A binder for this site on the CHAP domain-containing protein from Lacihabitans soyangensis faced a mixed surface, where aromatic and aliphatic groups lay among charged side chains and exposed backbone. Covering greasy groups releases water, but covering a charge or a backbone amide costs energy unless a partner is supplied. The starting point was a helical minibinder of 69 residues. All structures and binding changes described here were predicted by a computational model, and none was observed in an experiment.

Target sequence: MLSDSRVAVIEVAKKDVGLIEGKSNTGFTQKYAQRWNEAHPKGKLALNSAYCGLAVWYWYRGAGLDPNISFSPRALNWKTNCVKPVSFFGLTIKDIEGIPMASAVVYKNSWGNHVGLFEKAIMADIYTYEGNTSSARSVTKYPSRKEGVFYLKTSVNNKDLKPIYYCDCIKQSKAI

Starting binder sequence: NEMEELKKLIEELKKLVEEAKKKGIKDMKKMKELNKKIFKAAEKLGKEANEAALEFFDLDDEVDELEFQ

In silico complex, binder last:
Amino acid sequence: MLSDSRVAVIEVAKKDVGLIEGKSNTGFTQKYAQRWNEAHPKGKLALNSAYCGLAVWYWYRGAGLDPNISFSPRALNWKTNCVKPVSFFGLTIKDIEGIPMASAVVYKNSWGNHVGLFEKAIMADIYTYEGNTSSARSVTKYPSRKEGVFYLKTSVNNKDLKPIYYCDCIKQSKAI
Amino acid sequence: NEMEELKKLIEELKKLVEEAKKKGIKDMKKMKELNKKIFKAAEKLGKEANEAALEFFDLDDEVDELEFQ
């Protein structure tokens, strides 16, 4: 059951890889806030809202799961709603490689937090599906820098976008 | 000892955040300096500081919120 759900979420996220923004948080990427608003008629968001957390939520919903994220889809709320968050500090390579597939990974950068959907790790590199980010970390190379939804590789030692904790959202999700 | 120092730094940050919320006195420079110190100390202590790091991440989020008020 849980293993099948993990793969299902990842498969939904894969379908969005390569969605490119024309302008930040506009165009086709607004579907994330649209889906949120359908499920939260009393807590609607602007269609151009920052969507990194909305994307992870959207991928869970596409797999028939409610990851139990309430109030706001912002990256910082993924810890607030997490039953058992785990800090990245001091994790060994084995610990990192053991992070459950479909976990939410929260990063710290110079202006706040960012969140992505964890697939796997190879040594100190984590591989994630993320929206509302640039193609700079993308496994697939783009001719020029794009903004959108990508499959990304990030070192756990990256100082500009540092993974700080993860949440195994599958274990707290409800079937819809 | 190092864990006690980390906890003292976190408590100091809590006090600054509470003062900002209650009195509107925002020492953003000091809060950001404490953020950096706490981040480095928690990272250095590793798994031993897991609970303290998670608590700090909440305060770090509050500092971000205060900056944009």
């Amino acid at each position: 059951m849980l293993s099948d759900s993990r793969v299902a979420v990842i498969e939904v996220a894969k379908k969005d890889v390569g969605l490119i923004e024309g302008k930040s948080n506009t165009g086709f990427t607004q579907k994330y806030a649209q889906r949120w608003n359908e499920a939260h008629p009393k807590g609607k968001l602007a269609l151009n809202s920052a969507y990194c957390g909305l994307a992870v939520w959207y991928w869970y919903r596409g797999a028939g799961l409610d990851p139990n994220i309430s109030f706001s889809p912002r990256a910082l709320n993924w810890k607030t709603n997490c039953v058992k968050p785990v800090s990245f500090f001091g994790l060994t390579i084995k610990d990192i490689e053991g992070i459950p597939m479909a976990s939410a990974v929260v990063y710290k950068n110079s202006w706040g937090n960012h969140v992505g959907l964890f697939e796997k790790a190879i040594m100190a590199d984590i591989y994630t599906y993320e929206g509302n980010t640039s193609s700079a970390r993308s496994v697939t190379k783009y001719p020029s820098r794009k903004e959108g939804v990508f499959y990304l590789k990030t070192s756990v030692n990256n100082k500009d976008l540092k993974p700080i904790y993860y949440c195994d959202c599958i274990k707290q999700s409800k079937a819809i | 000892n190092e864990m006690e120092e980390l906890k003292k730094l976190i408590e100091e940050l809590k006090k600054l955040v509470e003062e900002a919320k209650k009195k509107g006195i925002k020492d953003m420079k000091k809060m950001k300096e404490l953020n950096k110190k706490i981040f480095k100390a928690a990272e250095k202590l590793g798994k031993e500081a897991n609970e303290a790091a998670l608590e700090f991440f909440d305060l770090d989020d509050e500092v971000d919120e205060l900056e944009f008020q």

Each candidate was made from, and compared with, the template, meaning the best design up to that point.

The first candidate carried tryptophan in place of Phe57 and alanine in place of Asp64, both in the binder's third helix. Phe57 had rested against the target's Phe89, Ile164 and Tyr165, while Asp64 had formed a salt bridge with its Lys108. The pair came out far behind in the prediction. The model could not place this binder reliably, so no new contacts could be read. The larger ring may have fitted poorly, or the missing charge may have mattered.

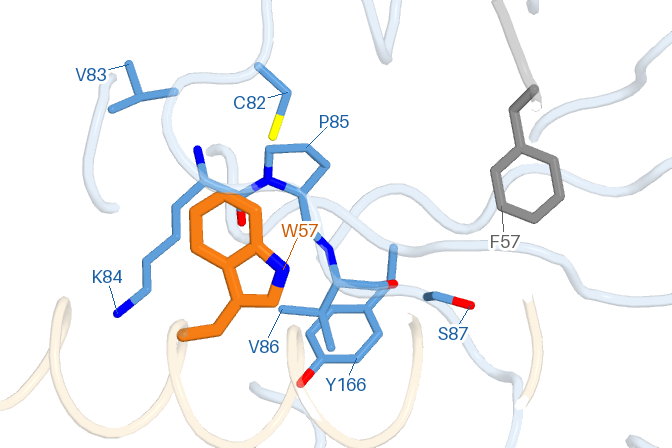
Tryptophan in place of Phe57, overlaid on the template's pose near target Pro85, Val86 and Ser87, with the old side chain gray, the new one orange and target residues blue. Dashes in these pictures mark polar contacts in a single prediction; some don't hold up in repeat predictions, and the text doesn't count them.

The next candidate had isoleucine in place of Asn50, a third-helix residue whose amide had hydrogen-bonded to the backbone of the target's Ser87. This was predicted to diminish binding sharply, and the substitution was dropped. No trustworthy arrangement of the complex emerged. Isoleucine's branched hydrocarbon cannot make that bond, and it probably left a polar backbone group without a partner.

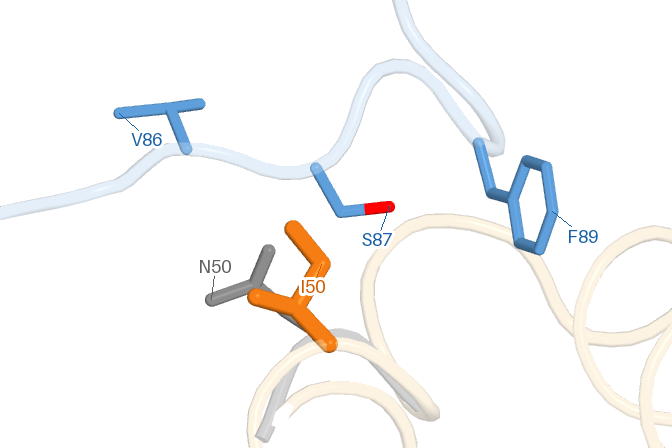
Isoleucine in place of Asn50, overlaid on the template's pose beside target Val86, Ser87 and Phe89.

Glutamine in place of Asn50 was then combined with methionine in place of Glu65. The asparagine had bonded to the target's Ser87 backbone, and the glutamate, farther along the same helix, had paired with the target's Arg74. This candidate came out ahead in the prediction and became the template. Gln50 kept the backbone hydrogen bond and also packed against Ser87, while Met65 lay against Arg74 without a salt bridge. The longer amide plausibly added contact while preserving the polar link, though the gain could have come from either substitution.

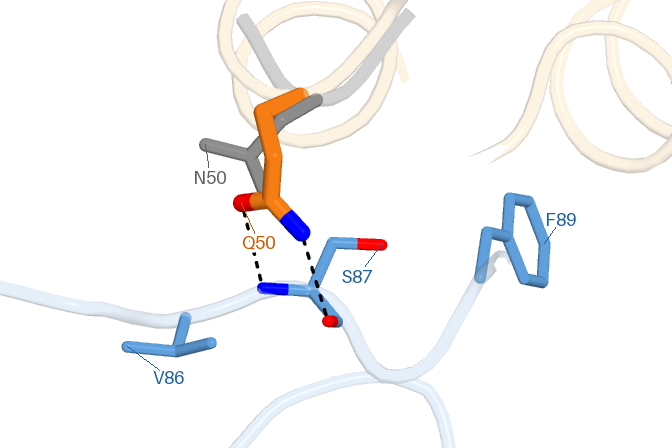
Glutamine in place of Asn50, with target Val86, Ser87 and Phe89.

Leucine in place of Ala41 came together with lysine in place of Phe68. Ala41, in the second helix, had no lasting contact with the target, and Phe68, near the end of the third, only grazed the target's Trp111. The pair was predicted to boost binding, and both were carried forward. Lys68 donated a hydrogen bond to the backbone of Trp111, whereas Leu41 stayed clear of the target. A flexible amine may have suited this edge better than a loosely placed ring, but an indirect contribution from the leucine could not be excluded.

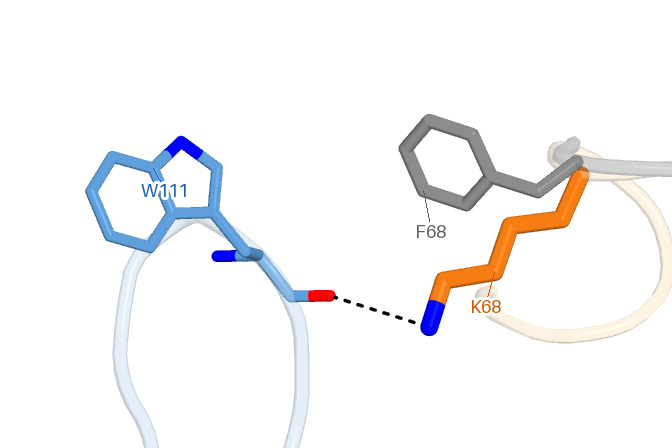
Lysine in place of Phe68, with target Trp111.

At the binder's amino terminus, serine was tried in place of Asn1, which had no steady partner on the target. The prediction was essentially unchanged, and the template kept its asparagine. The serine found no partner either, as might be expected for an exchange of small polar residues away from the interface.

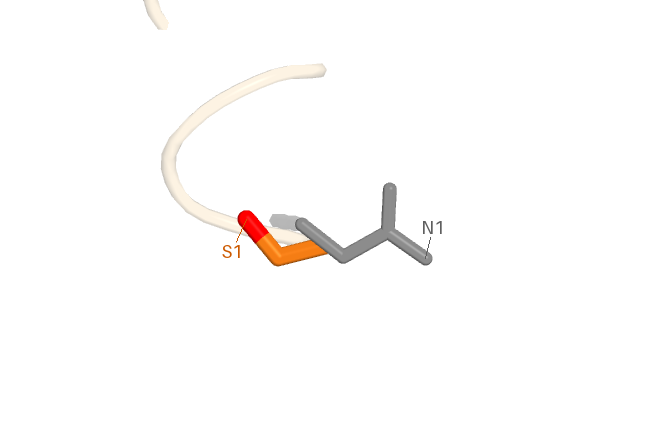
Serine in place of Asn1, with no target residue near enough to be drawn.

Another candidate put serine in place of Asn35, a second-helix residue that also lacked steady contact with the target. It came out ahead in the prediction and took over as the template. Ser35 made no steady contact of its own, and the binder's Asp60 stopped packing against the target's Lys108 while keeping their salt bridge. The contacts did not explain the gain.

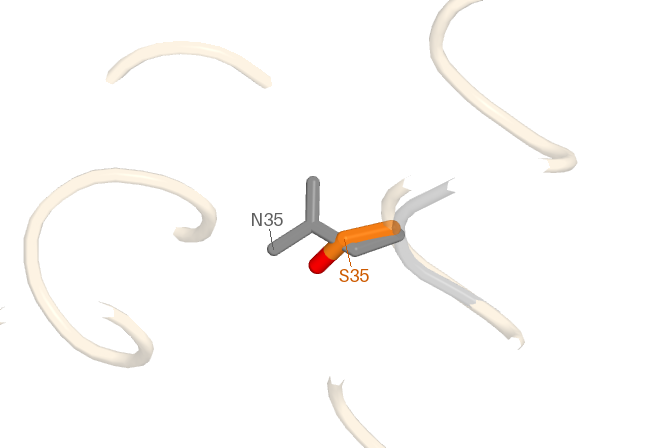
Serine in place of Asn35, with no target residue within drawing range.

Methionine in place of Phe39 was paired with tryptophan in place of Leu54. From the second helix, Phe39 had touched the target's Phe89, Lys108, Lys162 and Ile164; from the third, Leu54 had touched its Lys79, Pro85, Ser87 and Tyr165. Predicted binding was greatly diminished, and neither was kept. The model settled on no dependable binding position. Trading a flat ring for a flexible chain and a compact side chain for a bulky one probably upset the hydrophobic fit, in shares that could not be separated.

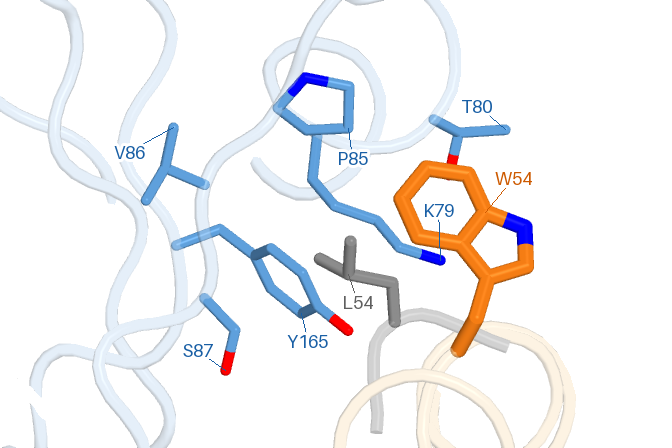
Tryptophan in place of Leu54, with target Lys79, Pro85, Ser87 and Tyr165 among the residues drawn.

Histidine was next tried in place of Lys47. Early in the third helix, this lysine had lain along the target's Gly90 and Leu91 and formed a salt bridge with its Asp95. The candidate came out far behind the template in the prediction. His47 merely brushed Phe89 and Gly90, and the salt bridge was gone. A shorter, mostly neutral ring apparently could not replace a chain that offered both hydrocarbon for the loop and a positive tip for the aspartate.

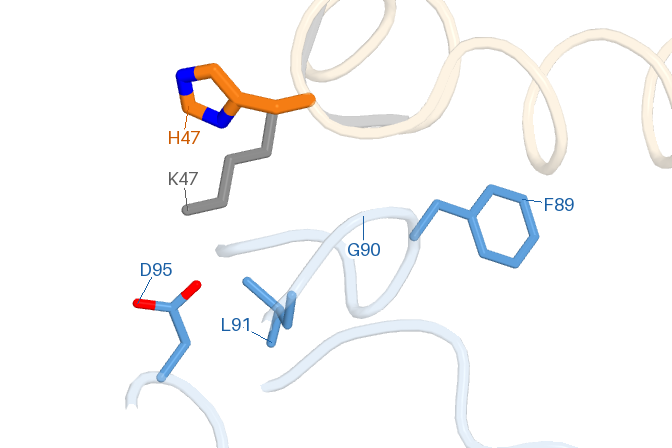
Histidine in place of Lys47, with target Phe89, Gly90, Leu91 and Asp95.

The following candidate held glutamine in place of Glu43 and isoleucine in place of Lys68. Glu43, in the second helix, had packed against the target's Phe89 and paired with its Lys162, and Lys68 had bonded to the Trp111 backbone. Together they were predicted to diminish binding, so the template stood. Gln43 still touched Phe89 but made no salt bridge, and Ile68 had no steady contact. Either lost polar interaction could have accounted for the decline.

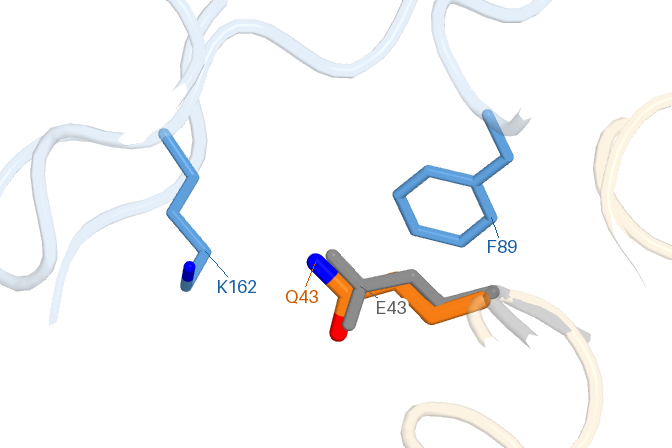
Glutamine in place of Glu43, with target Phe89 and Lys162.

Alanine in place of Gln50 was tested with isoleucine in place of Ala53, one helical turn away. Gln50 had packed and hydrogen-bonded at the target's Ser87, while Ala53 only skimmed Ser87 and Phe89 in this template. In the prediction the pair came out a long way behind and was discarded. Ile53 did pack against Phe89, but Ala50 barely reached the target. The binder's Lys47 also lost touch with Leu91, as did its Leu54 with Tyr165. The missing amide was a likely cause, consistent with the earlier isoleucine at position 50, although added bulk at 53 may also have shifted the helix.

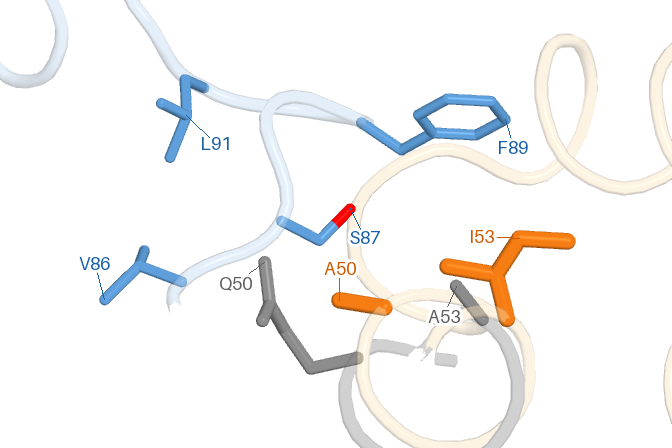
Alanine in place of Gln50 and isoleucine in place of Ala53, with target Val86, Ser87, Phe89 and Leu91.

Methionine then went in place of Asp58, which had packed against the target's Lys79 and formed a salt bridge with it from the middle of the third helix. This candidate came out about level in the prediction and was not adopted. Met58 kept the packing without the charge pair, and the binder's Lys68 lost its bond to the Trp111 backbone. Contact with the lysine's hydrocarbon stem may have compensated, and neither polar link appeared indispensable.

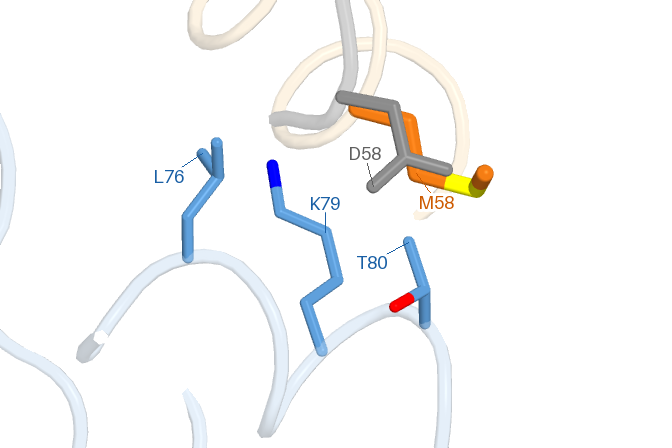
Methionine in place of Asp58, with target Leu76, Lys79 and Thr80.

Asparagine in place of Ala53 was combined with threonine in place of Leu54. The alanine had lightly touched the target's Ser87 and Phe89, and the leucine had nestled among its Lys79, Pro85, Ser87 and Tyr165. A steep drop in binding was predicted, and the template was retained. The variant's placement was too uncertain to yield contacts. Both substitutions brought polar groups to a largely nonpolar patch. Taken with the earlier candidates, this suggested a need for a small residue at 53 and a medium-sized hydrophobic one at 54, though neither position was varied alone.

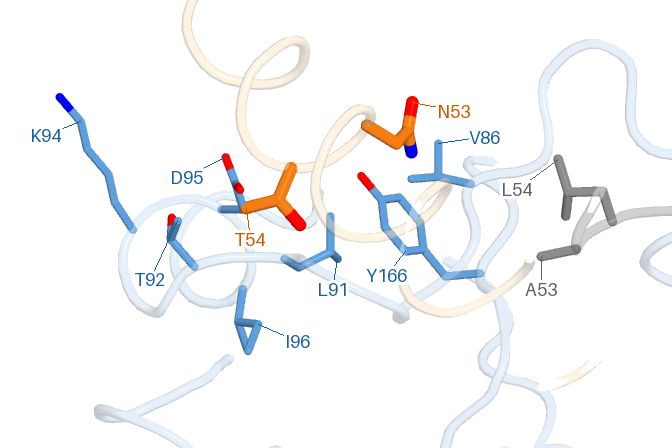
Asparagine in place of Ala53 and threonine in place of Leu54, overlaid on the template's pose, with target Val86, Leu91 and Asp95 among those drawn.

Tyrosine was introduced in place of both Lys47 and Phe57. The lysine had spanned the target's Gly90, Leu91 and Asp95, and the phenylalanine had sat against its Ser87, Phe89, Ile164 and Tyr165. This candidate came out far behind in the prediction and was set aside. Tyr57 hydrogen-bonded to Ser87 and the Ile164 backbone and still packed against Ile164 and Tyr165, but no longer against Phe89. Tyr47 only grazed Phe89 and Gly90, and the binder's Leu54 lost contact with Tyr165. Losing the Asp95 salt bridge may have been enough, as the histidine candidate suggested, so the effect of the hydroxyl at 57 remained unclear.

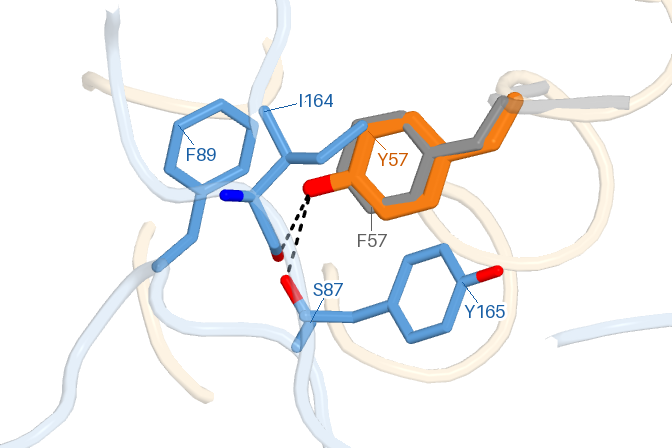
Tyrosine in place of Phe57, with target Ser87, Phe89, Ile164 and Tyr165.

Glutamate in place of Lys8 accompanied isoleucine in place of Asp60. Lys8, in the first helix, had no steady target contact, whereas Asp60, in the third, had been paired with the target's Lys108. The combination was predicted to diminish binding greatly and was not kept. Glu8 stayed off the target, and Ile60 packed against Lys108 with no charge to offer it. The lost salt bridge seemed the likelier cause, though the charge reversal at position 8 could have affected the binder itself.

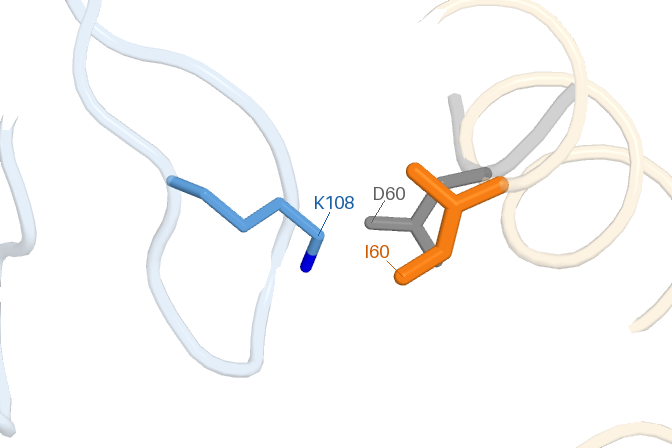
Isoleucine in place of Asp60, with target Lys108.

Lysine was also tried alone in place of Glu43, which had rested on the target's Phe89 and formed a salt bridge with its Lys162. The prediction put this candidate far behind, leaving the template unchanged. Lys43 preserved the packing on Phe89 but lost the charge pair. Repulsion from Lys162 was a plausible added cost, consistent with the milder decline of the candidate bearing neutral glutamine here.

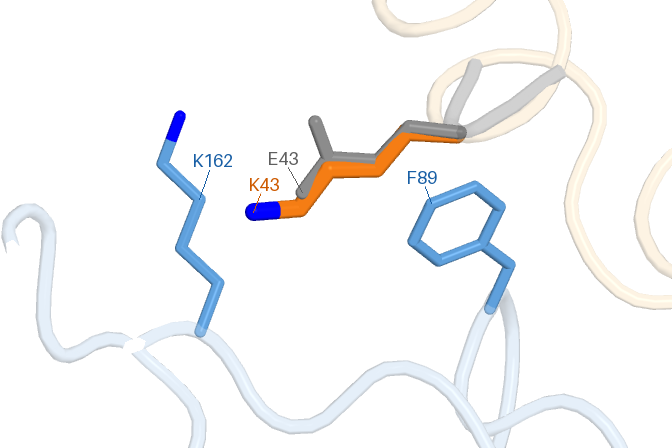
Lysine in place of Glu43, with target Phe89 and Lys162.

The best design overall was the template that emerged with serine in place of Asn35, and it also carried Leu41, Gln50, Met65 and Lys68. It came out far ahead of the starting binder in the prediction, with a confidently modelled interface.

Final binder sequence: NEMEELKKLIEELKKLVEEAKKKGIKDMKKMKELSKKIFKLAEKLGKEAQEAALEFFDLDDEVDMLEKQ

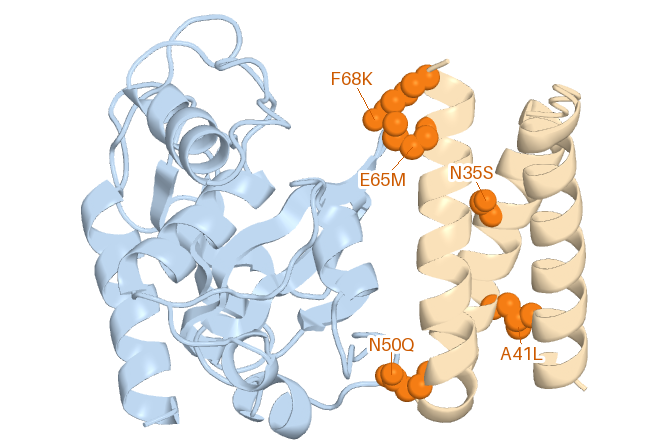
The whole final complex, with the target pale blue, the binder pale orange and the side chains that differ from the start as orange spheres.

The predictions favored a fitted hydrophobic center, with the binder's Phe39, Ala42 and Phe57 around the target's Phe89 and Leu54 against its Pro85 and Tyr165. Candidates that altered Phe39, Leu54 or Phe57, or enlarged Ala53, all fell far behind, though always with a second substitution present. Around that center, the clearest preferences were for an amide at binder position 50 to bond with the Ser87 backbone, a long positive side chain at 47 for Asp95, and an acid at 43 for Lys162. With less certainty, the predictions favored keeping the acids at 60 and 64 facing Lys108, methionine at 65 against Arg74, and lysine at 68 by the Trp111 backbone. Position 58 accepted either aspartate or methionine against Lys79. The changes to avoid, by these predictions, were a ring at 47, a nonpolar residue at 50 and a positive charge at 43.